# Designing a nanobody against a bacterial CDGSH protein

The target is a bacterial iron-binding zinc finger CDGSH type domain-containing protein.

Target sequence: MVVFTRYTPYLAVDVSDCRDAEGRPMAMQPVTALCRCGQSAAKPYCDGTHNRTGFTGEKGRPRLRDRVRDIVGREITIHDNRGLCAHDESCVRGLPAVFRNGRTPWIDPDGASPEQIMATIDKCPSGALAYTFRGKRGPEPDRPPAIRITRNGPYRLEGGIRLVDDQGSKPQSGEHCTLCRCGRARNKPFCDGSHDEAPFES

Starting nanobody binder, numbered sequentially along its chain: EVQLQASGGGLVQPGGSLRLSCAASGIILSDYLVSWYRQAPGKQREVVATILPEGLLVYQDSVEGRFTISRDMAKNTVYLQMNSLKPEDTAVYFCNALDLRYSYRHYWGQGTQVTVSS

Backbone model:
Amino acid sequence: MVVFTRYTPYLAVDVSDCRDAEGRPMAMQPVTALCRCGQSAAKPYCDGTHNRTGFTGEKGRPRLRDRVRDIVGREITIHDNRGLCAHDESCVRGLPAVFRNGRTPWIDPDGASPEQIMATIDKCPSGALAYTFRGKRGPEPDRPPAIRITRNGPYRLEGGIRLVDDQGSKPQSGEHCTLCRCGRARNKPFCDGSHDEAPFES
Amino acid sequence: EVQLQASGGGLVQPGGSLRLSCAASGIILSDYLVSWYRQAPGKQREVVATILPEGLLVYQDSVEGRFTISRDMAKNTVYLQMNSLKPEDTAVYFCNALDLRYSYRHYWGQGTQVTVSS
Repeated sequence: MVVFTRYTPYLAVDVSDCRDAEGRPMAMQPVTALCRCGQSAAKPYCDGTHNRTGFTGEKGRPRLRDRVRDIVGREITIHDNRGLCAHDESCVRGLPAVFRNGRTPWIDPDGASPEQIMATIDKCPSGALAYTFRGKRGPEPDRPPAIRITRNGPYRLEGGIRLVDDQGSKPQSGEHCTLCRCGRARNKPFCDGSHDEAPFES
Repeated sequence: EVQLQASGGGLVQPGGSLRLSCAASGIILSDYLVSWYRQAPGKQREVVATILPEGLLVYQDSVEGRFTISRDMAKNTVYLQMNSLKPEDTAVYFCNALDLRYSYRHYWGQGTQVTVSS
């Protein structure tokens, strides 16, 4: 599980599979403190900098609403939560006929086959996108618990790692989410793409 | 100098109860992340219960509902109430304080033996 309050780093509890941005195994203890302020000199590990700089994990006012919107197509319904989007861009690059950057509405649920849409959404690391097809919610992957670090980006959690915090944070997916590592997200703990505004690690 | 001392272990029958205490000097435990760890013979040390400075409580799945972590700020002491004890709970129990503010240093106490057998 990953445990935190407004005043603490992320505490990885009993998560042994954590890999850095190069895919290398990290040293993990039964309780491991991971940087969330973006300023640790020992990244990805916390070194106490968050306390010295006055970091707090409180939610700001999200740039985009943390609420699911259902986009009903002829064959498939897409569930879109813009407040959870980590700006991975796999959807706009992978299927631009459906995920139409810069257009209104930005999703056309009829812009490709249901199979193409489902395959593209399954690549979403944050769980900002989900779908319902033939009356059934798309299945979650069956993966072991793991944390994957992205270079100048979020922690990618997979394998059903439970979040335990003091603010009742709830991801759309129970299997995967993306957590802010740069310290600048407005919908903490969830990544909102703020890491793209400036690199936070060398 | 920081010192932690775990106490309250002993021999108990299955289904019995024990209360462990972790008393500290040199630090104020309520400012720290305090965890109870256990180590059975031939096994790796594992975390069983944690209390954060803000009071958030976290338990290993195998002890949730049976164990309760708590603290007494006036006595600078953290407790582990262990109920419905099972033979698999037999281990040396340690308390640990983690500094989340400055050093990220772990402070370990000497352990206390808990043995559950008929």

All structures and binding outcomes here are computed predictions, not measurements.

## 1. Aspartate in place of Leu100

When aspartate is modeled in place of the binder's Leu100, in CDR3, the complex is greatly destabilized. The leucine rests against target Thr8 and Leu11 and makes a backbone hydrogen bond to target His50. The mutant cannot be placed reliably on the target, so its contacts are unknown. A charge probably fits poorly where a nonpolar side chain was packed. The starting design remains the baseline.

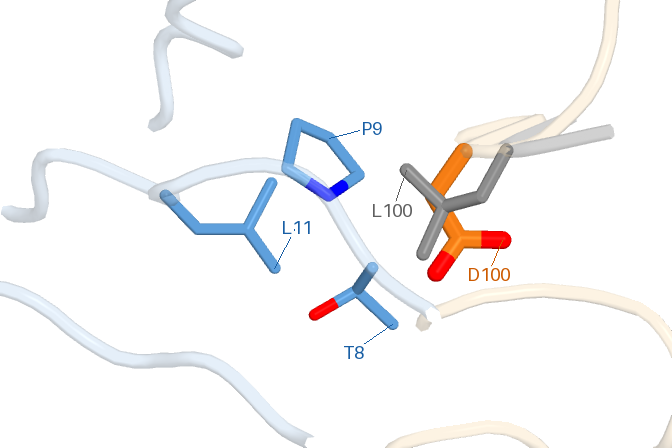
Aspartate (orange) in place of binder Leu100 (gray), with target Thr8, Pro9 and Leu11 (blue). The close-ups each come from a single predicted structure, whose polar contacts are dashed; only those that persist from model to model count as bonds in the text.

## 2. Proline in place of Leu57, lysine in place of Arg101

Against the baseline, a binder with proline in place of Leu57 and lysine in place of Arg101 is predicted to be about equivalent. Position 57, in CDR2, has no lasting contact with either residue present, and lysine preserves arginine's backbone hydrogen bond to target Asn51. Nearby contacts shift, but both positions keep their roles, which may explain the tie. Neither substitution is kept.

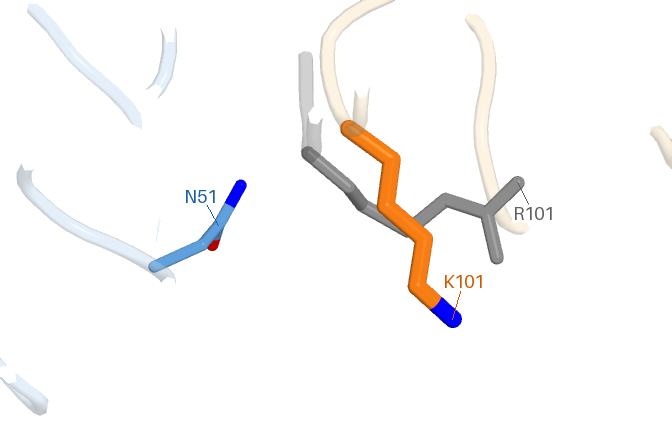
Lysine in place of binder Arg101, with target Asn51.

## 3. Phenylalanine in place of Tyr59

With phenylalanine in place of the binder's Tyr59, predicted binding strength seems level with the baseline. This CDR2 tyrosine only grazes target Met1, and phenylalanine grazes target Met1 and Arg162. The hydroxyl group apparently contributes little at this edge of the interface. Tyr59 stays.

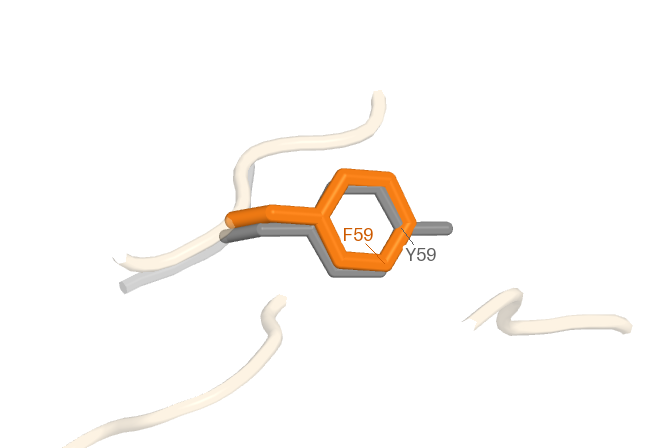
Phenylalanine in place of binder Tyr59, with no target residue close enough to draw.

## 4. Tyrosine in place of His106

Modeling tyrosine in place of the binder's His106, in CDR3, stabilizes the complex. Histidine hardly reaches target Val31, whereas tyrosine lies against target Gln29 and Val31 and hydrogen bonds to the Val31 backbone. The longer side chain probably helps by carrying a hydroxyl to the target's strand, whose main chain offers polar partners even at a nonpolar residue.

Elsewhere, binder Val47 gains packing and a backbone hydrogen bond with target Asp14, while binder Leu56 leaves target Val164. This mutant becomes the baseline.

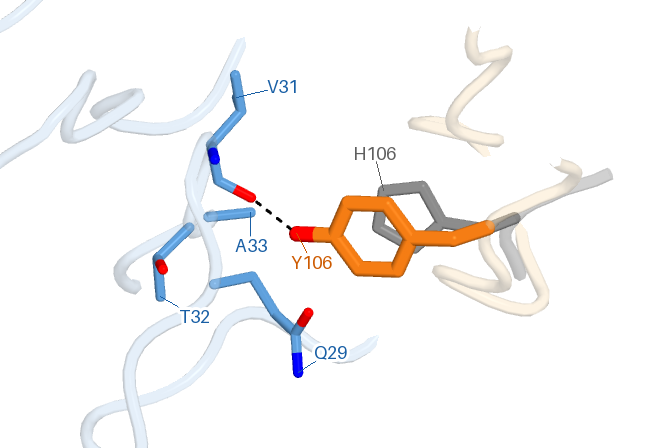
Tyrosine in place of binder His106, with target Gln29, Val31, Thr32 and Ala33.

## 5. Leucine in place of Tyr104

Compared with the baseline, leucine in place of the binder's Tyr104 gives stronger predicted binding. The CDR3 tyrosine spreads across target Pro9, Ala33, Cys46, Asp47, Gly48 and His50, while leucine keeps only Cys46 and Asp47. Meanwhile, binder Leu56 regains target Val164, binder Leu100 forms a backbone hydrogen bond to target His50, and binder Arg101 trades its hydrogen bond to target Asn51 for packing.

The smaller side chain may let its neighbors settle better, though the contacts do not establish this. Touching more of the target is not always an advantage. Leu104 joins Tyr106 in the baseline.

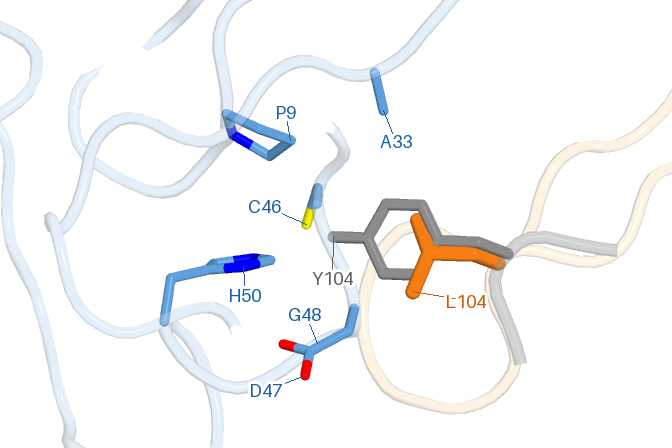
Leucine in place of binder Tyr104, with target Pro9, Ala33, Cys46, Asp47, Gly48 and His50.

## 6. Asparagine in place of Tyr106

Computed binding strength with asparagine in place of the binder's Tyr106 seems lower than for the baseline. The packing against target Gln29 and the hydrogen bond to the target's Val31 backbone both disappear. Asparagine can form hydrogen bonds, but it finds no stable partner, probably because it is too short. Binder Tyr102 gains a hydrogen bond to target Asn51, evidently without making up the loss. Tyr106 is retained.

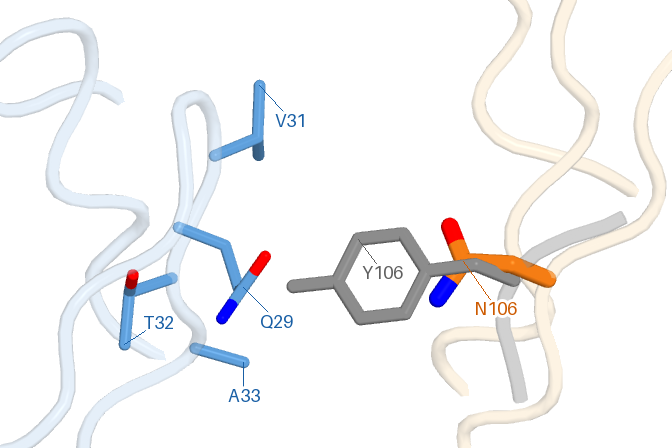
Asparagine in place of binder Tyr106, with target Gln29, Val31, Thr32 and Ala33.

## 7. Tryptophan in place of Tyr106

When tryptophan is modeled in place of the binder's Tyr106, the complex is strongly destabilized. Tryptophan leans on target Val31 but loses the bond to its backbone and the contact with target Gln29. Binder Glu54 also loses its hydrogen bond to target Thr5. An aromatic ring alone thus seems insufficient: the bulkier indole lacks tyrosine's hydroxyl and may disturb the wider fit. The baseline stands.

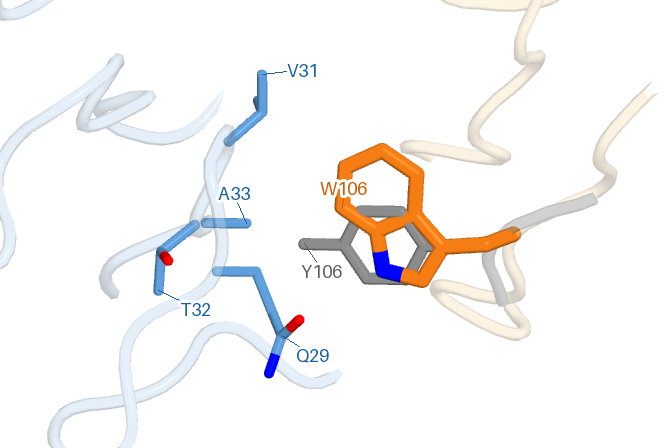
Tryptophan in place of binder Tyr106, with target Gln29, Val31, Thr32 and Ala33.

## 8. Threonine in place of Leu57, lysine in place of Arg101

Against the baseline, a binder with threonine in place of Leu57 and lysine in place of Arg101 is predicted to be stronger. Threonine, like leucine, makes no persistent target contact, and lysine lies against target Asn51 as arginine does. The differences appear elsewhere: binder Leu52 gains target Phe4, binder Val58 gains target Val164, and binder Val47 moves from target Val13 and Asp14 to Val31.

Threonine favors extended backbones and might adjust CDR2 indirectly. However, the earlier tie involving Lys101 includes proline and a different baseline, so neither substitution can be credited alone. Both are carried forward.

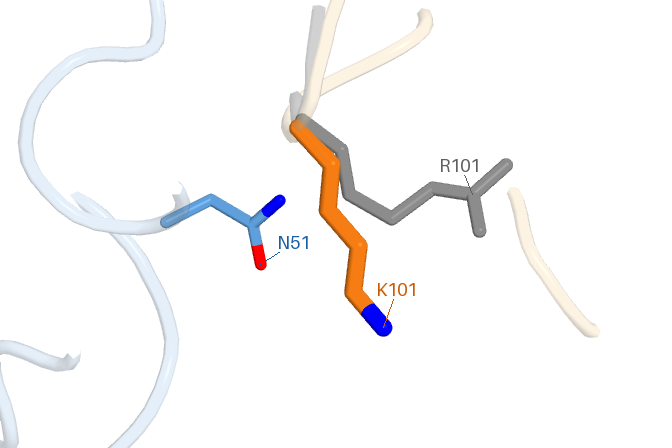
Lysine in place of binder Arg101, with target Asn51.

## 9. Leucine in place of Tyr102

With leucine in place of the binder's Tyr102, expected binding strength is about level with the baseline. Tyrosine only brushes target Asp47 and Asn51, and leucine is similarly loose against these and target Gly48. This CDR3 side chain seems peripheral, and the substitution is not adopted.

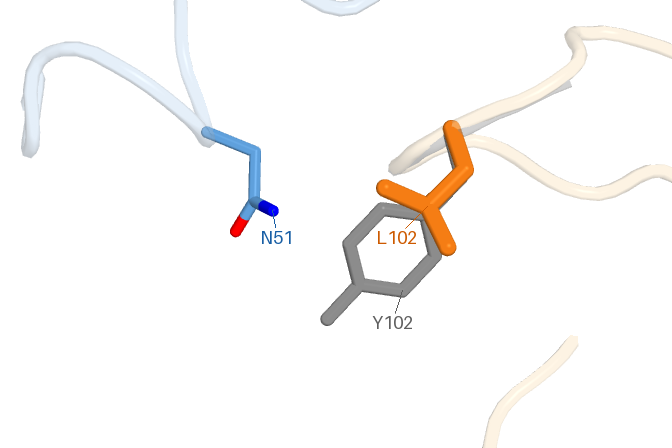
Leucine in place of binder Tyr102, with target Asn51.

## 10. Tryptophan in place of Glu54, serine in place of Tyr106

Modeling the binder with tryptophan in place of Glu54 and serine in place of Tyr106 severely destabilizes the complex. In the baseline, Glu54 hydrogen bonds to target Thr5 and sits against target Thr5 and Tyr7, while Tyr106 bonds to the target's Val31 backbone. No trustworthy arrangement emerges for the mutant. Tryptophan may crowd its site and serine may fall short of the strand, but their effects cannot be separated. Both are discarded.

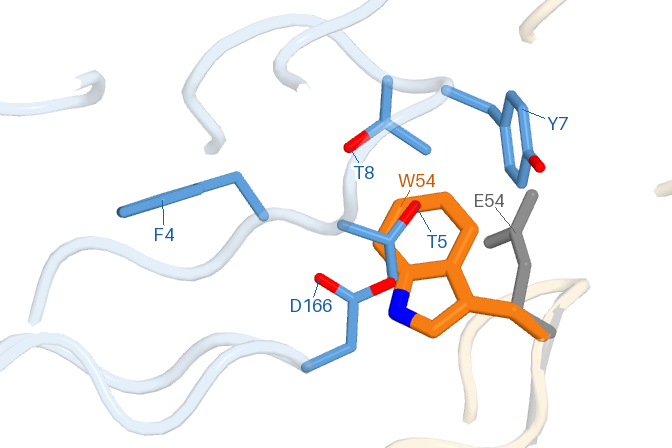
Tryptophan in place of binder Glu54, laid onto the earlier design's pose, with target Phe4, Thr5, Tyr7, Thr8 and Asp166.

## 11. Histidine in place of Leu52

Relative to the baseline, histidine in place of the binder's Leu52 gives far weaker predicted binding. This CDR2 leucine nestles against target Val3, Phe4 and Leu11, all hydrophobic strand residues. Histidine gives them up and contacts target Thr5, suggesting that its polar ring suits the patch poorly. Binder Leu33 also loses target Val31, and binder Glu64 loses its salt bridge with target Arg162. Leu52 stays.

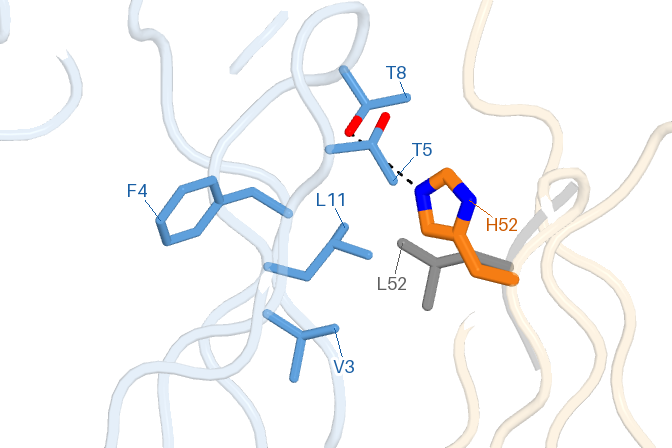
Histidine in place of binder Leu52, with target Val3, Phe4, Thr5, Thr8 and Leu11.

## 12. Valine in place of Tyr106

Predicted binding strength with valine in place of the binder's Tyr106 seems far lower than for the baseline. Valine's short, nonpolar side chain cannot replace the hydrogen bond to the target's Val31 backbone and holds no consistent contact. Binder Leu52 and Leu56 also part from target Phe4 and Val164, respectively, so the loss may loosen CDR2 as well. The baseline is unchanged.

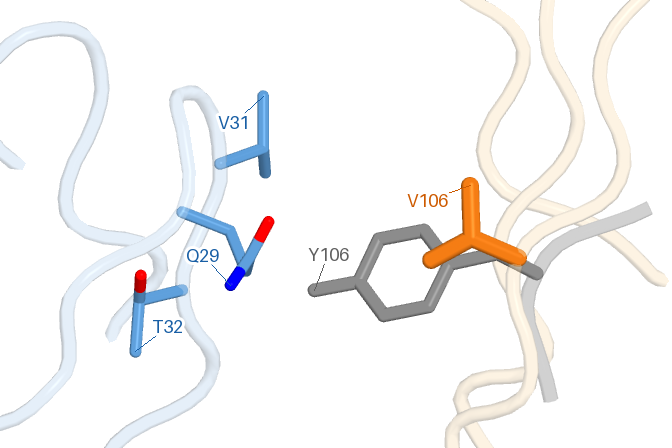
Valine in place of binder Tyr106, with target Gln29, Val31 and Thr32.

## 13. Alanine in place of Val58

When alanine is modeled in place of the binder's Val58, the stability of the complex is essentially unaffected. Alanine still meets target Met1, Val3 and Val164, so a methyl group appears sufficient here. Binder Val47 shifts back from target Val31 to Val13 and Asp14, and binder Leu33 loses target Val31, at no evident net cost. Val58 is kept.

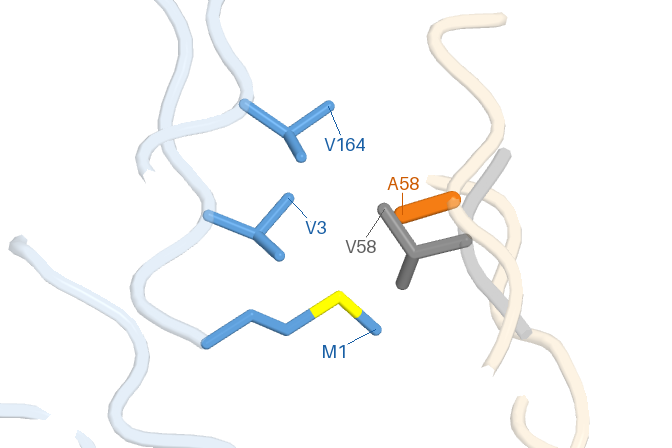
Alanine in place of binder Val58, with target Met1, Val3 and Val164.

## 14. Valine in place of Leu104

Set against the baseline, valine in place of the binder's Leu104 is computed to be roughly equivalent. Both side chains rest on target Cys46 and Asp47, consistent with a site that needs only a modest aliphatic group. Leu104 remains.

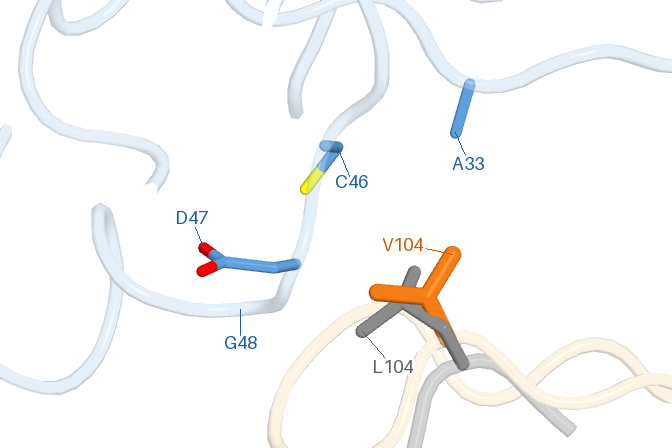
Valine in place of binder Leu104, with target Ala33, Cys46, Asp47 and Gly48.

## 15. Asparagine in place of Tyr59

With asparagine in place of the binder's Tyr59, modeled binding strength seems level with the baseline. Either residue merely skims target Met1 and Arg162, so the ring appears dispensable. Binder Leu52 gains target Thr5, while binder Glu64 loses its salt bridge to target Arg162, which suggests that the bridge is not essential. The substitution is not kept.

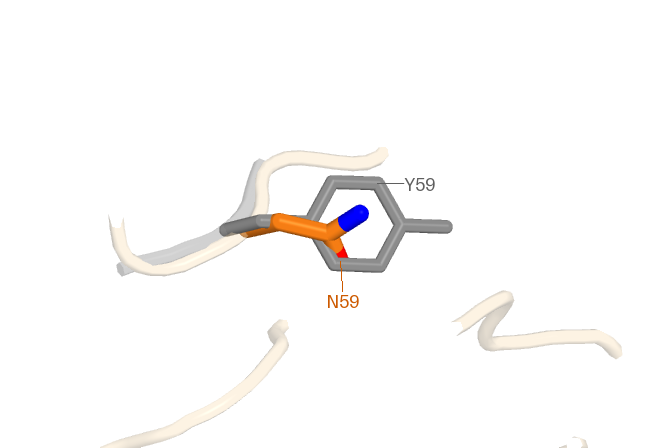
Asparagine in place of binder Tyr59, with no target residue near enough to show.

## The resulting design

The best design is mutant 8, with threonine in place of Leu57, lysine in place of Arg101, leucine in place of Tyr104 and tyrosine in place of His106. It is predicted to bind far better than the starting nanobody, and its interface is modeled with confidence.

Final sequence: EVQLQASGGGLVQPGGSLRLSCAASGIILSDYLVSWYRQAPGKQREVVATILPEGLTVYQDSVEGRFTISRDMAKNTVYLQMNSLKPEDTAVYFCNALDLKYSLRYYWGQGTQVTVSS

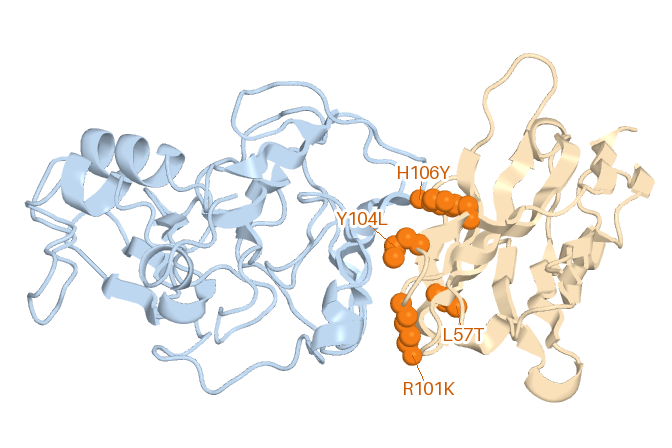
The whole final complex, with the target pale blue, the binder pale orange and side chains that differ from the start as orange spheres.

## What this target wants from a binder

The predictions favor hydrophobic packing around target Leu11, supplied by binder Leu52, which also covers target Val3 and Phe4, and binder Leu100, which also meets target Thr8. They favor tyrosine at binder position 106, probably for its reach and its hydrogen bond to the target's Val31 backbone. At binder position 104, beside target Cys46 and Asp47, leucine is preferred to tyrosine, and valine serves about as well.

Binder Leu33, Tyr37, Val47, Glu54 and Leu56 also line the modeled interface, although none is substituted alone. Binder Thr57 and Lys101 are favored as a pair. There is latitude for alanine at binder position 58, phenylalanine or asparagine at 59, and leucine at 102.

The predictions argue against a binder with aspartate at 100, histidine at 52, or histidine, asparagine, tryptophan or valine at 106, and against combining tryptophan at 54 with serine at 106.